Engineer: The site presents an exposed strand edge with backbone groups free to hydrogen-bond, beside an aromatic patch and some polar side chains. A binder has to suit all of these at once. The target is a DUF4376 domain-containing protein from the Rhizobium/Agrobacterium group.

The target sequence: MNVYYVQRRDGKIVSVSPLPQEGFDDIAVPIDDPELVTFFNPPGPDPATLKQQLRASIDIAAETERLKYITGGSGQAMPYQQKSDEAKRYLAAIEASEALELSSFPLLAAEVGITAPTIGEVANVIYAAFTQWQVIGGAIEAVRLGTKAAIEIAVTVAEAETAAAAASWPNA

The starting minibinder, 76 residues long: NNNPSERRIRITATPHKDGSITVEMYVSSRAAIILMNAVPVFFYHADGKAEVRLPSKEAYEEFVRIARGLGFEVIR

Predicted starting complex, target first:
């Protein structure tokens, strides 16, 4: 088979056949024509697409690092922000010597006997984890943004891959 | 060809009222070239889809036999 009949869309070959076909070009293309060689052997992703994929992988890696610091003795699907807000309010009320209505702290109350024996100890555990998360979360974000910026300014595939590989995530 | 996954092809056969059968499959570029050399009525598309309209059930069974003779595992 030395030639193929081709169908074009927007100037590019989209279909081939060894025989004349309705809606295909009337003149067959030689099998060694560069355009047909490219059709059967398309190139890998262009540099812009690769950089976009690398930036997306860094976002995933950052989220994976964040998940390492979401721990506890109970239901990890609970929004972490809501628990930290309760713990902060509880500890602030204690420090201010305010009267407490325990019905105002349902997330803390639910963890008594699981995370710690008392509601105050539960609040302390949650607040300490929140403080650590603020410090570590900032460090993760700095790596994410800095790495993505380095990928963006790369001018070659090799430079972009090197930039992505240089990401150094903080330890716990 | 030392790539075993390229040798497995899953075909879909659609019979028509005139007795013809349309056969569709997704194949690598290499598999498509091999099949088009043996059964030159093929279309091969940029998305990896190959198709052929065979004039009869007998021609369809012959296509399957030819593909198997070329070393393809044809799954119906």

Analyst: Every structure and binding outcome here is computed, not measured. The binder's Y44 and A46 pair backbone to backbone with target V16 and V14. From the binder's first helix, S29, I33 and M36 lie against target F40, and M36 also reaches target Y4, V16 and P18.

Engineer: The first mutant is V41E, in a binder loop where the valine only grazes target L19. How does it fare?

Analyst: It gives a predicted gain and becomes the incumbent. The glutamate rests against target L19. Its longer side chain may offer methylenes to the leucine while leaving the charge in water.

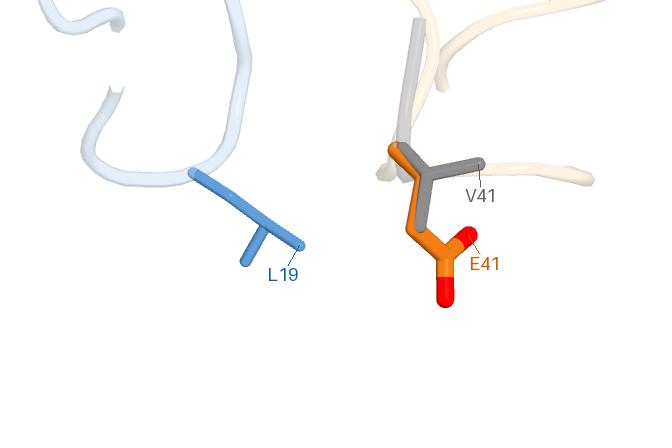
V41E beside target L19, with the old binder laid onto the new pose, the old side chain gray, the new one orange and the target's residues blue. The close-ups each come from a single predicted structure, whose polar contacts are dashed; some don't hold up in repeat predictions, and the text doesn't count them.

Engineer: What about Y26R with H45Y? On the binder's second strand, Y26 touches target A48 and hydrogen-bonds to target E152. On its third, H45 touches and hydrogen-bonds to target S15.

Analyst: That is a large predicted loss. The arginine finds no lasting contact, and the new tyrosine meets target S15 without the hydrogen bond. Binder E41, F43 and D47 also lose packing, though Y44 and A46 add some. The missing hydrogen bonds may be responsible, but the two mutations cannot be separated.

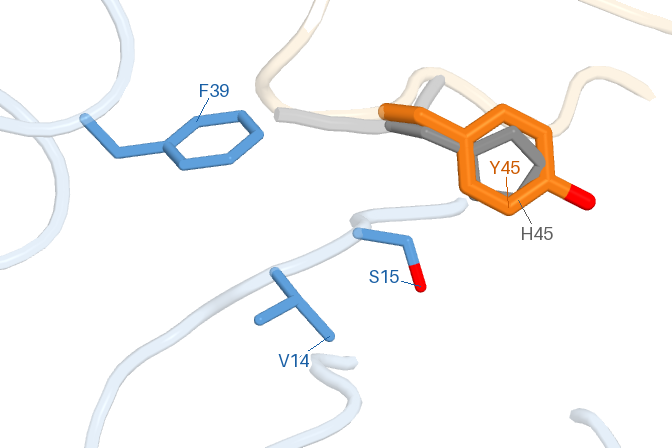
H45Y with target V14, S15 and F39.

Engineer: Take Y26K, at that same contact with target A48 and E152, together with Y44F. Binder Y44, on the third strand, pairs with target V16 and leans on target F39 and F40.

Analyst: The result is a predicted loss. The phenylalanine keeps those contacts and adds packing against target V16, while the lysine holds nothing steadily. Binder E41 and D47 lose packing against target L19 and V155. Position 26 is the likelier cause, though it is not isolated.

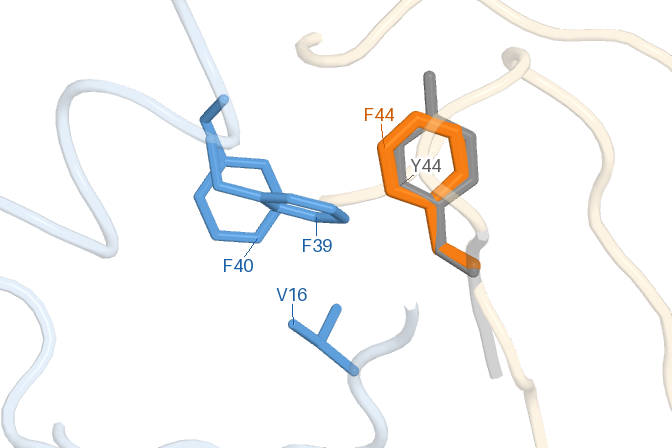
Y44F among target V16, F39 and F40.

Engineer: And F43L with D47V? Binder F43, on the third strand, touches target S17 and Q21. In the following loop, D47 lies against target K51, V155 and T156, with a salt bridge to the lysine and a backbone hydrogen bond to the valine.

Analyst: The prediction is essentially unchanged, so the incumbent stays. The leucine meets target Q21 and F24. The new valine still touches target V155 and T156 but gives up the salt bridge and backbone bond. The mutations might offset each other, or each might matter little.

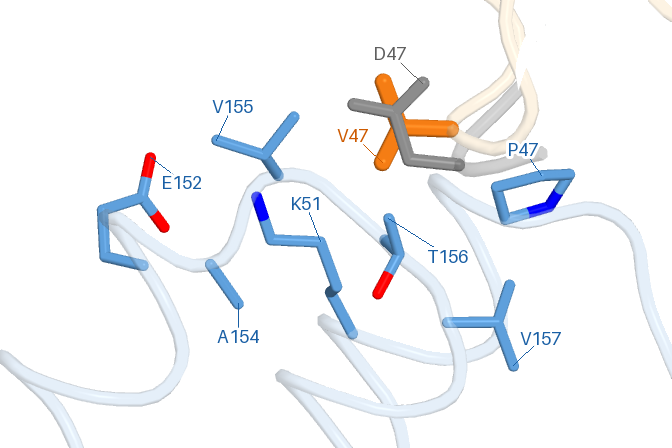
D47V with nearby target residues, including K51, V155 and T156.

Engineer: Suppose Y26K, again removing the tyrosine next to target A48 and E152, comes with I33K. That isoleucine sits on the binder's first helix against target F40.

Analyst: A predicted loss follows. Binder K33 still touches target F40, presumably through its hydrocarbon stem, but binder K26 has no stable partner, and E41 and D47 again lose packing. A flexible lysine may replace the tyrosine ring poorly, although a charge beside target F40 could also cost something.

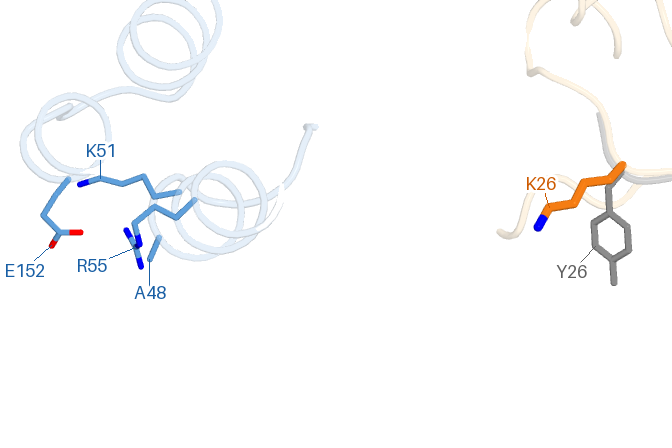
Y26K with target A48, K51, R55 and E152.

Engineer: What does V27L do alone? This valine, on the binder's second strand, only brushes target A48.

Analyst: It brings a predicted loss. The leucine hardly reaches target D46. Binder E41 and F43 lose packing against target L19 and S17, while binder Y44 adds packing against target V16 and binder D47 a backbone bond to target A48. The extra bulk may shift the pose, but the contacts give no clear explanation.

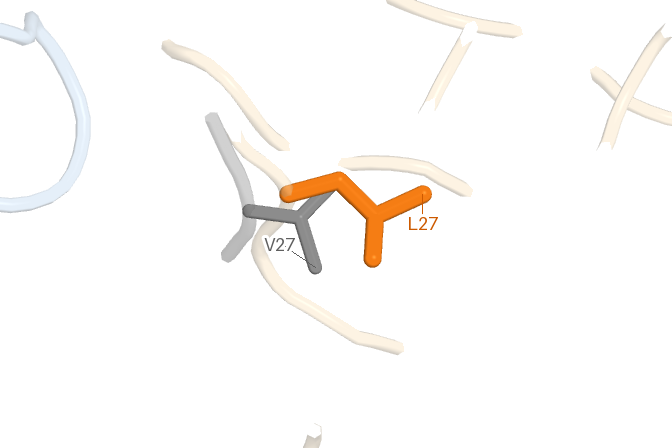
V27L, with no target residue close enough to be drawn.

Engineer: How about the loop mutations F42M and A46S? The backbone of binder F42 hydrogen-bonds to target S17. Binder A46 pairs with target V14 and touches both it and target T156.

Analyst: The mutant is predicted to be level with the incumbent and is not carried forward. Both backbone bonds survive, which may explain the tolerance, since they need no particular side chain. The serine no longer touches target T156, and target S17 trades packing with binder F43 for a hydrogen bond to the backbone of binder P40.

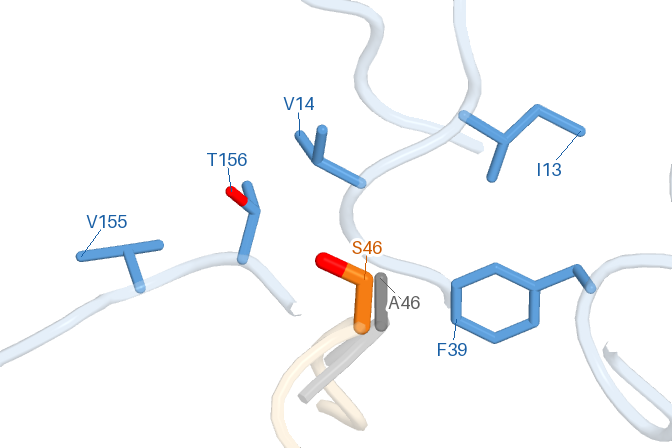
A46S with target I13, V14, F39, V155 and T156.

Engineer: Consider Y26S with Y44S. One strand tyrosine meets target A48 and E152, and the other target V16, F39 and F40. What comes of that?

Analyst: A large predicted loss. The binder can no longer be placed reliably on the target, so there are no contacts to read. Removing both rings probably strips away too much packing surface, and might unsettle the binder's own sheet, but neither serine can be blamed alone.

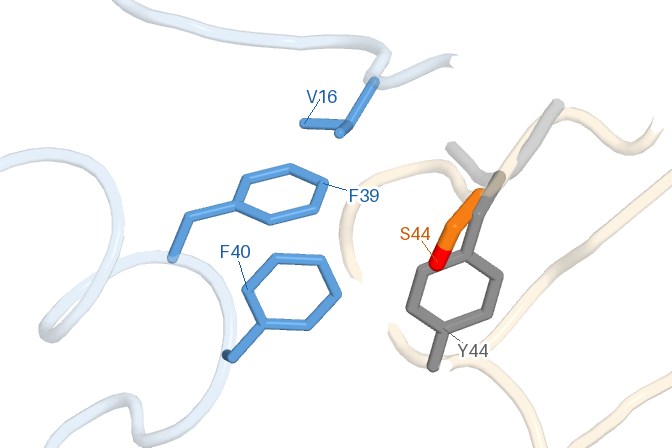
Y44S with target V16, F39 and F40.

Engineer: Binder S29, on the first helix, touches target F40 and hydrogen-bonds to its backbone. What happens with S29F?

Analyst: There is a predicted loss. The ring lies against target F40 and N41, but the hydrogen bond is gone. Added nonpolar contact apparently does not repay a well-placed hydroxyl.

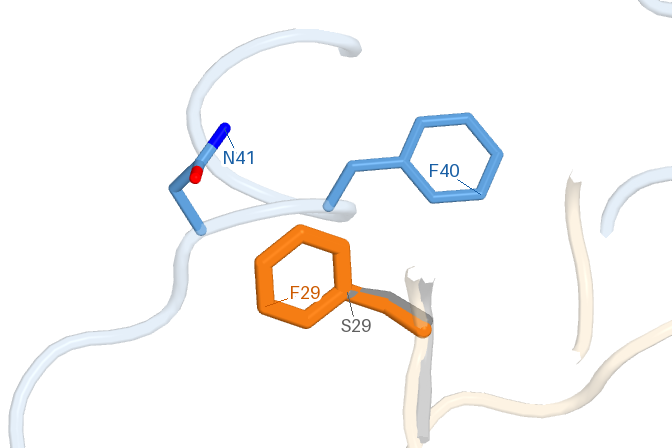
S29F with target F40 and N41.

Engineer: And S29Y, replacing the same serine beside target F40?

Analyst: This too is a predicted loss. The tyrosine spreads over target F40, N41 and P42 and hydrogen-bonds to N41, yet lacks the bond to the F40 backbone. Both aromatic mutants touch more residues and fare worse, which suggests that a short side chain able to reach that backbone suits the position.

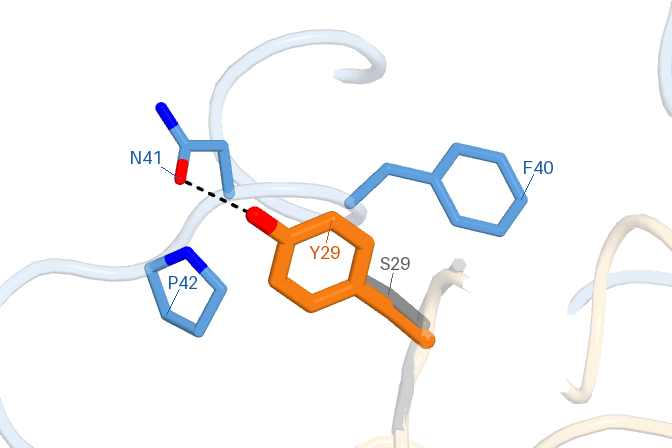
S29Y with target F40, N41 and P42.

Engineer: What if F42M and F43L come together? Binder F42 bonds to target S17 through its backbone, and binder F43 rests on target S17 and Q21.

Analyst: The pair yields a predicted gain, and both join V41E in the new incumbent. The methionine keeps the backbone bond, binder P40 adds another to target S17, and the leucine lies against target Q21 and F24. A smaller aliphatic side chain may settle better beside that target ring. Each mutation leaves the prediction level with its earlier partner, so either those partners mask a benefit or these two work jointly.

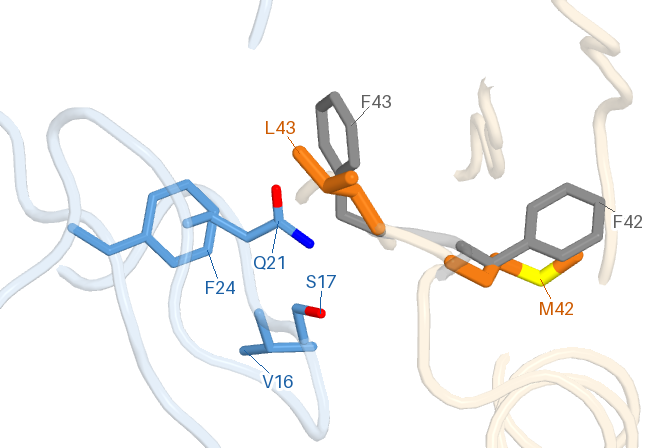
F43L and F42M with target V16, S17, Q21 and F24.

Engineer: How do S28K and L43I fare? Binder S28, in a loop, just skims target D46, while binder L43 contacts target Q21 and F24.

Analyst: They produce a predicted gain, and the incumbent takes on both. The isoleucine keeps the same two partners, the lysine makes no persistent contact, and binder A46 now touches target F39. Beta-branched residues favor strands, so isoleucine may steady the pairing edge. The lysine might feel a loose attraction to target D46. The contacts do not settle which matters.

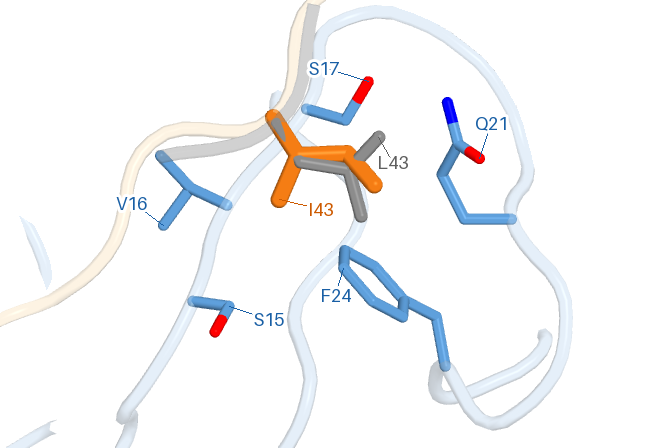
L43I with target S15, V16, S17, Q21 and F24.

Engineer: Take M36Q with Y44R. The helix methionine lies among target Y4, V16, P18 and F40. The strand tyrosine pairs with target V16 and touches it along with F39 and F40.

Analyst: The predicted loss is large. The glutamine retains only target P18, and the arginine keeps the backbone pairing but packs only against target F40. Binder S29 and I33 both lose hold of that phenylalanine. Two polar replacements seem to loosen the helix from the hydrophobic patch.

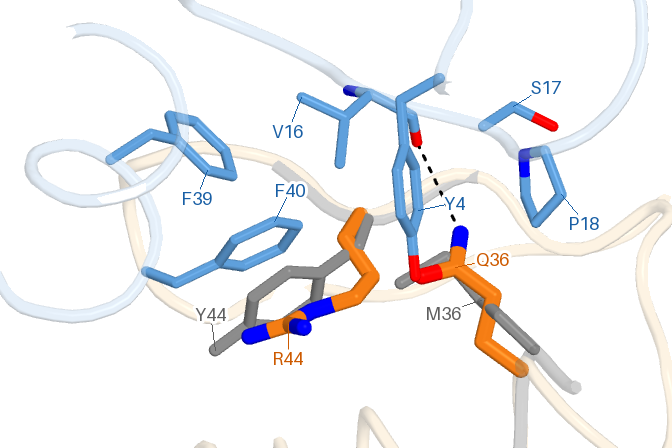
Y44R and M36Q with target Y4, V16, S17, P18, F39 and F40.

Engineer: And Y44R alone, replacing the ring that sits against target V16, F39 and F40?

Analyst: There is little predicted change, and the incumbent keeps its tyrosine. The arginine preserves the backbone bond to target V16 without the packing, so that ring appears dispensable here. This points to M36Q in the previous mutant, either by itself or because the patch cannot spare both side chains at once.

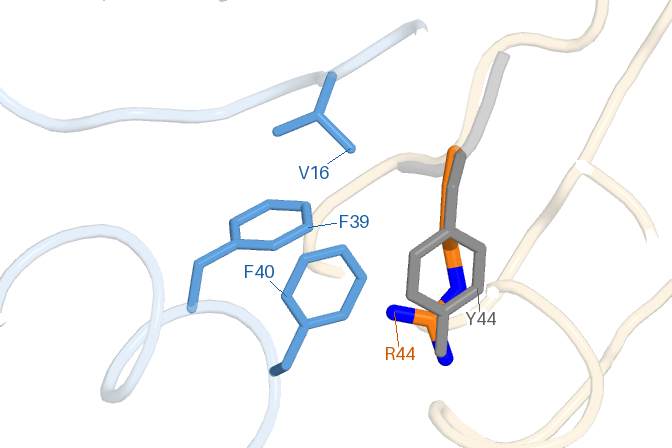
Y44R with target V16, F39 and F40.

Engineer: What about I33L with E41N? On the binder's helix, I33 touches target F40. In the loop, binder E41 leans on target L19, and its backbone hydrogen-bonds to target Q21.

Analyst: The prediction is about even, so neither is kept. The leucine reaches target Y4 as well as F40, while the asparagine retains the backbone bond but leaves target L19. One contact may compensate for the other, or both mutations may be mild.

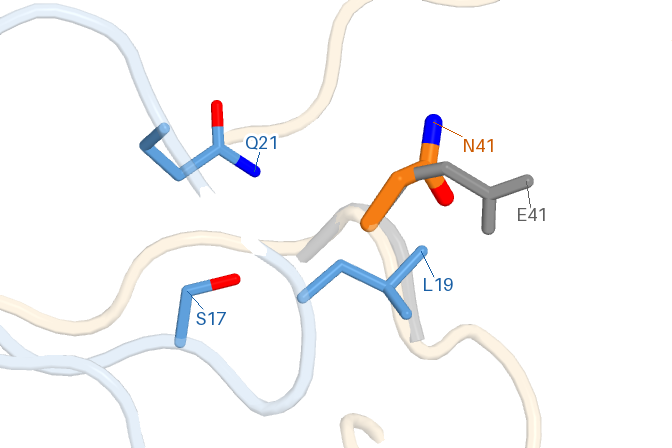
E41N with target S17, L19 and Q21.

Engineer: Which design ranks highest overall?

Analyst: The incumbent carrying S28K, V41E, F42M and F43I relative to the start. It shows a large predicted gain over the starting design, with a confidently modelled interface.

Its sequence: NNNPSERRIRITATPHKDGSITVEMYVKSRAAIILMNAVPEMIYHADGKAEVRLPSKEAYEEFVRIARGLGFEVIR

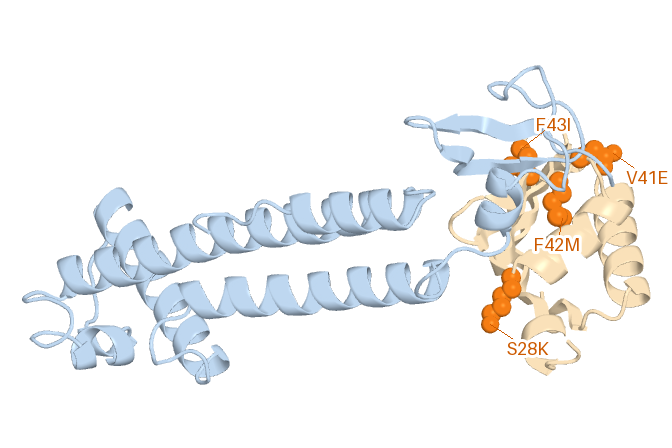
The whole final complex, with the target pale blue, the binder pale orange and the side chains that differ from the start as orange spheres.

Engineer: So what does this target want from a binder?

Analyst: The predictions favor a strand that pairs with target V16 and V14 through binder positions 44 and 46, extended by backbone bonds from binder 40 and 42 to target S17. Along that edge they favor glutamate over valine at 41, beside target L19, and methionine at 42 together with an aliphatic residue at 43, against target Q21 and F24. On the binder's helix they favor a small hydrogen-bonding serine at 29, a branched hydrophobic residue at 33 and methionine at 36, all gathered around target F40.

The best design also keeps Y26 against target A48, H45 bonded to target S15 and D47 paired with target K51, though none is tested alone. Every mutant that replaces binder Y26 shows a predicted loss, so it is prudent to retain it. The predictions also argue against an aromatic ring at binder 29, leucine at 27, and polar residues at 36 and 44 together.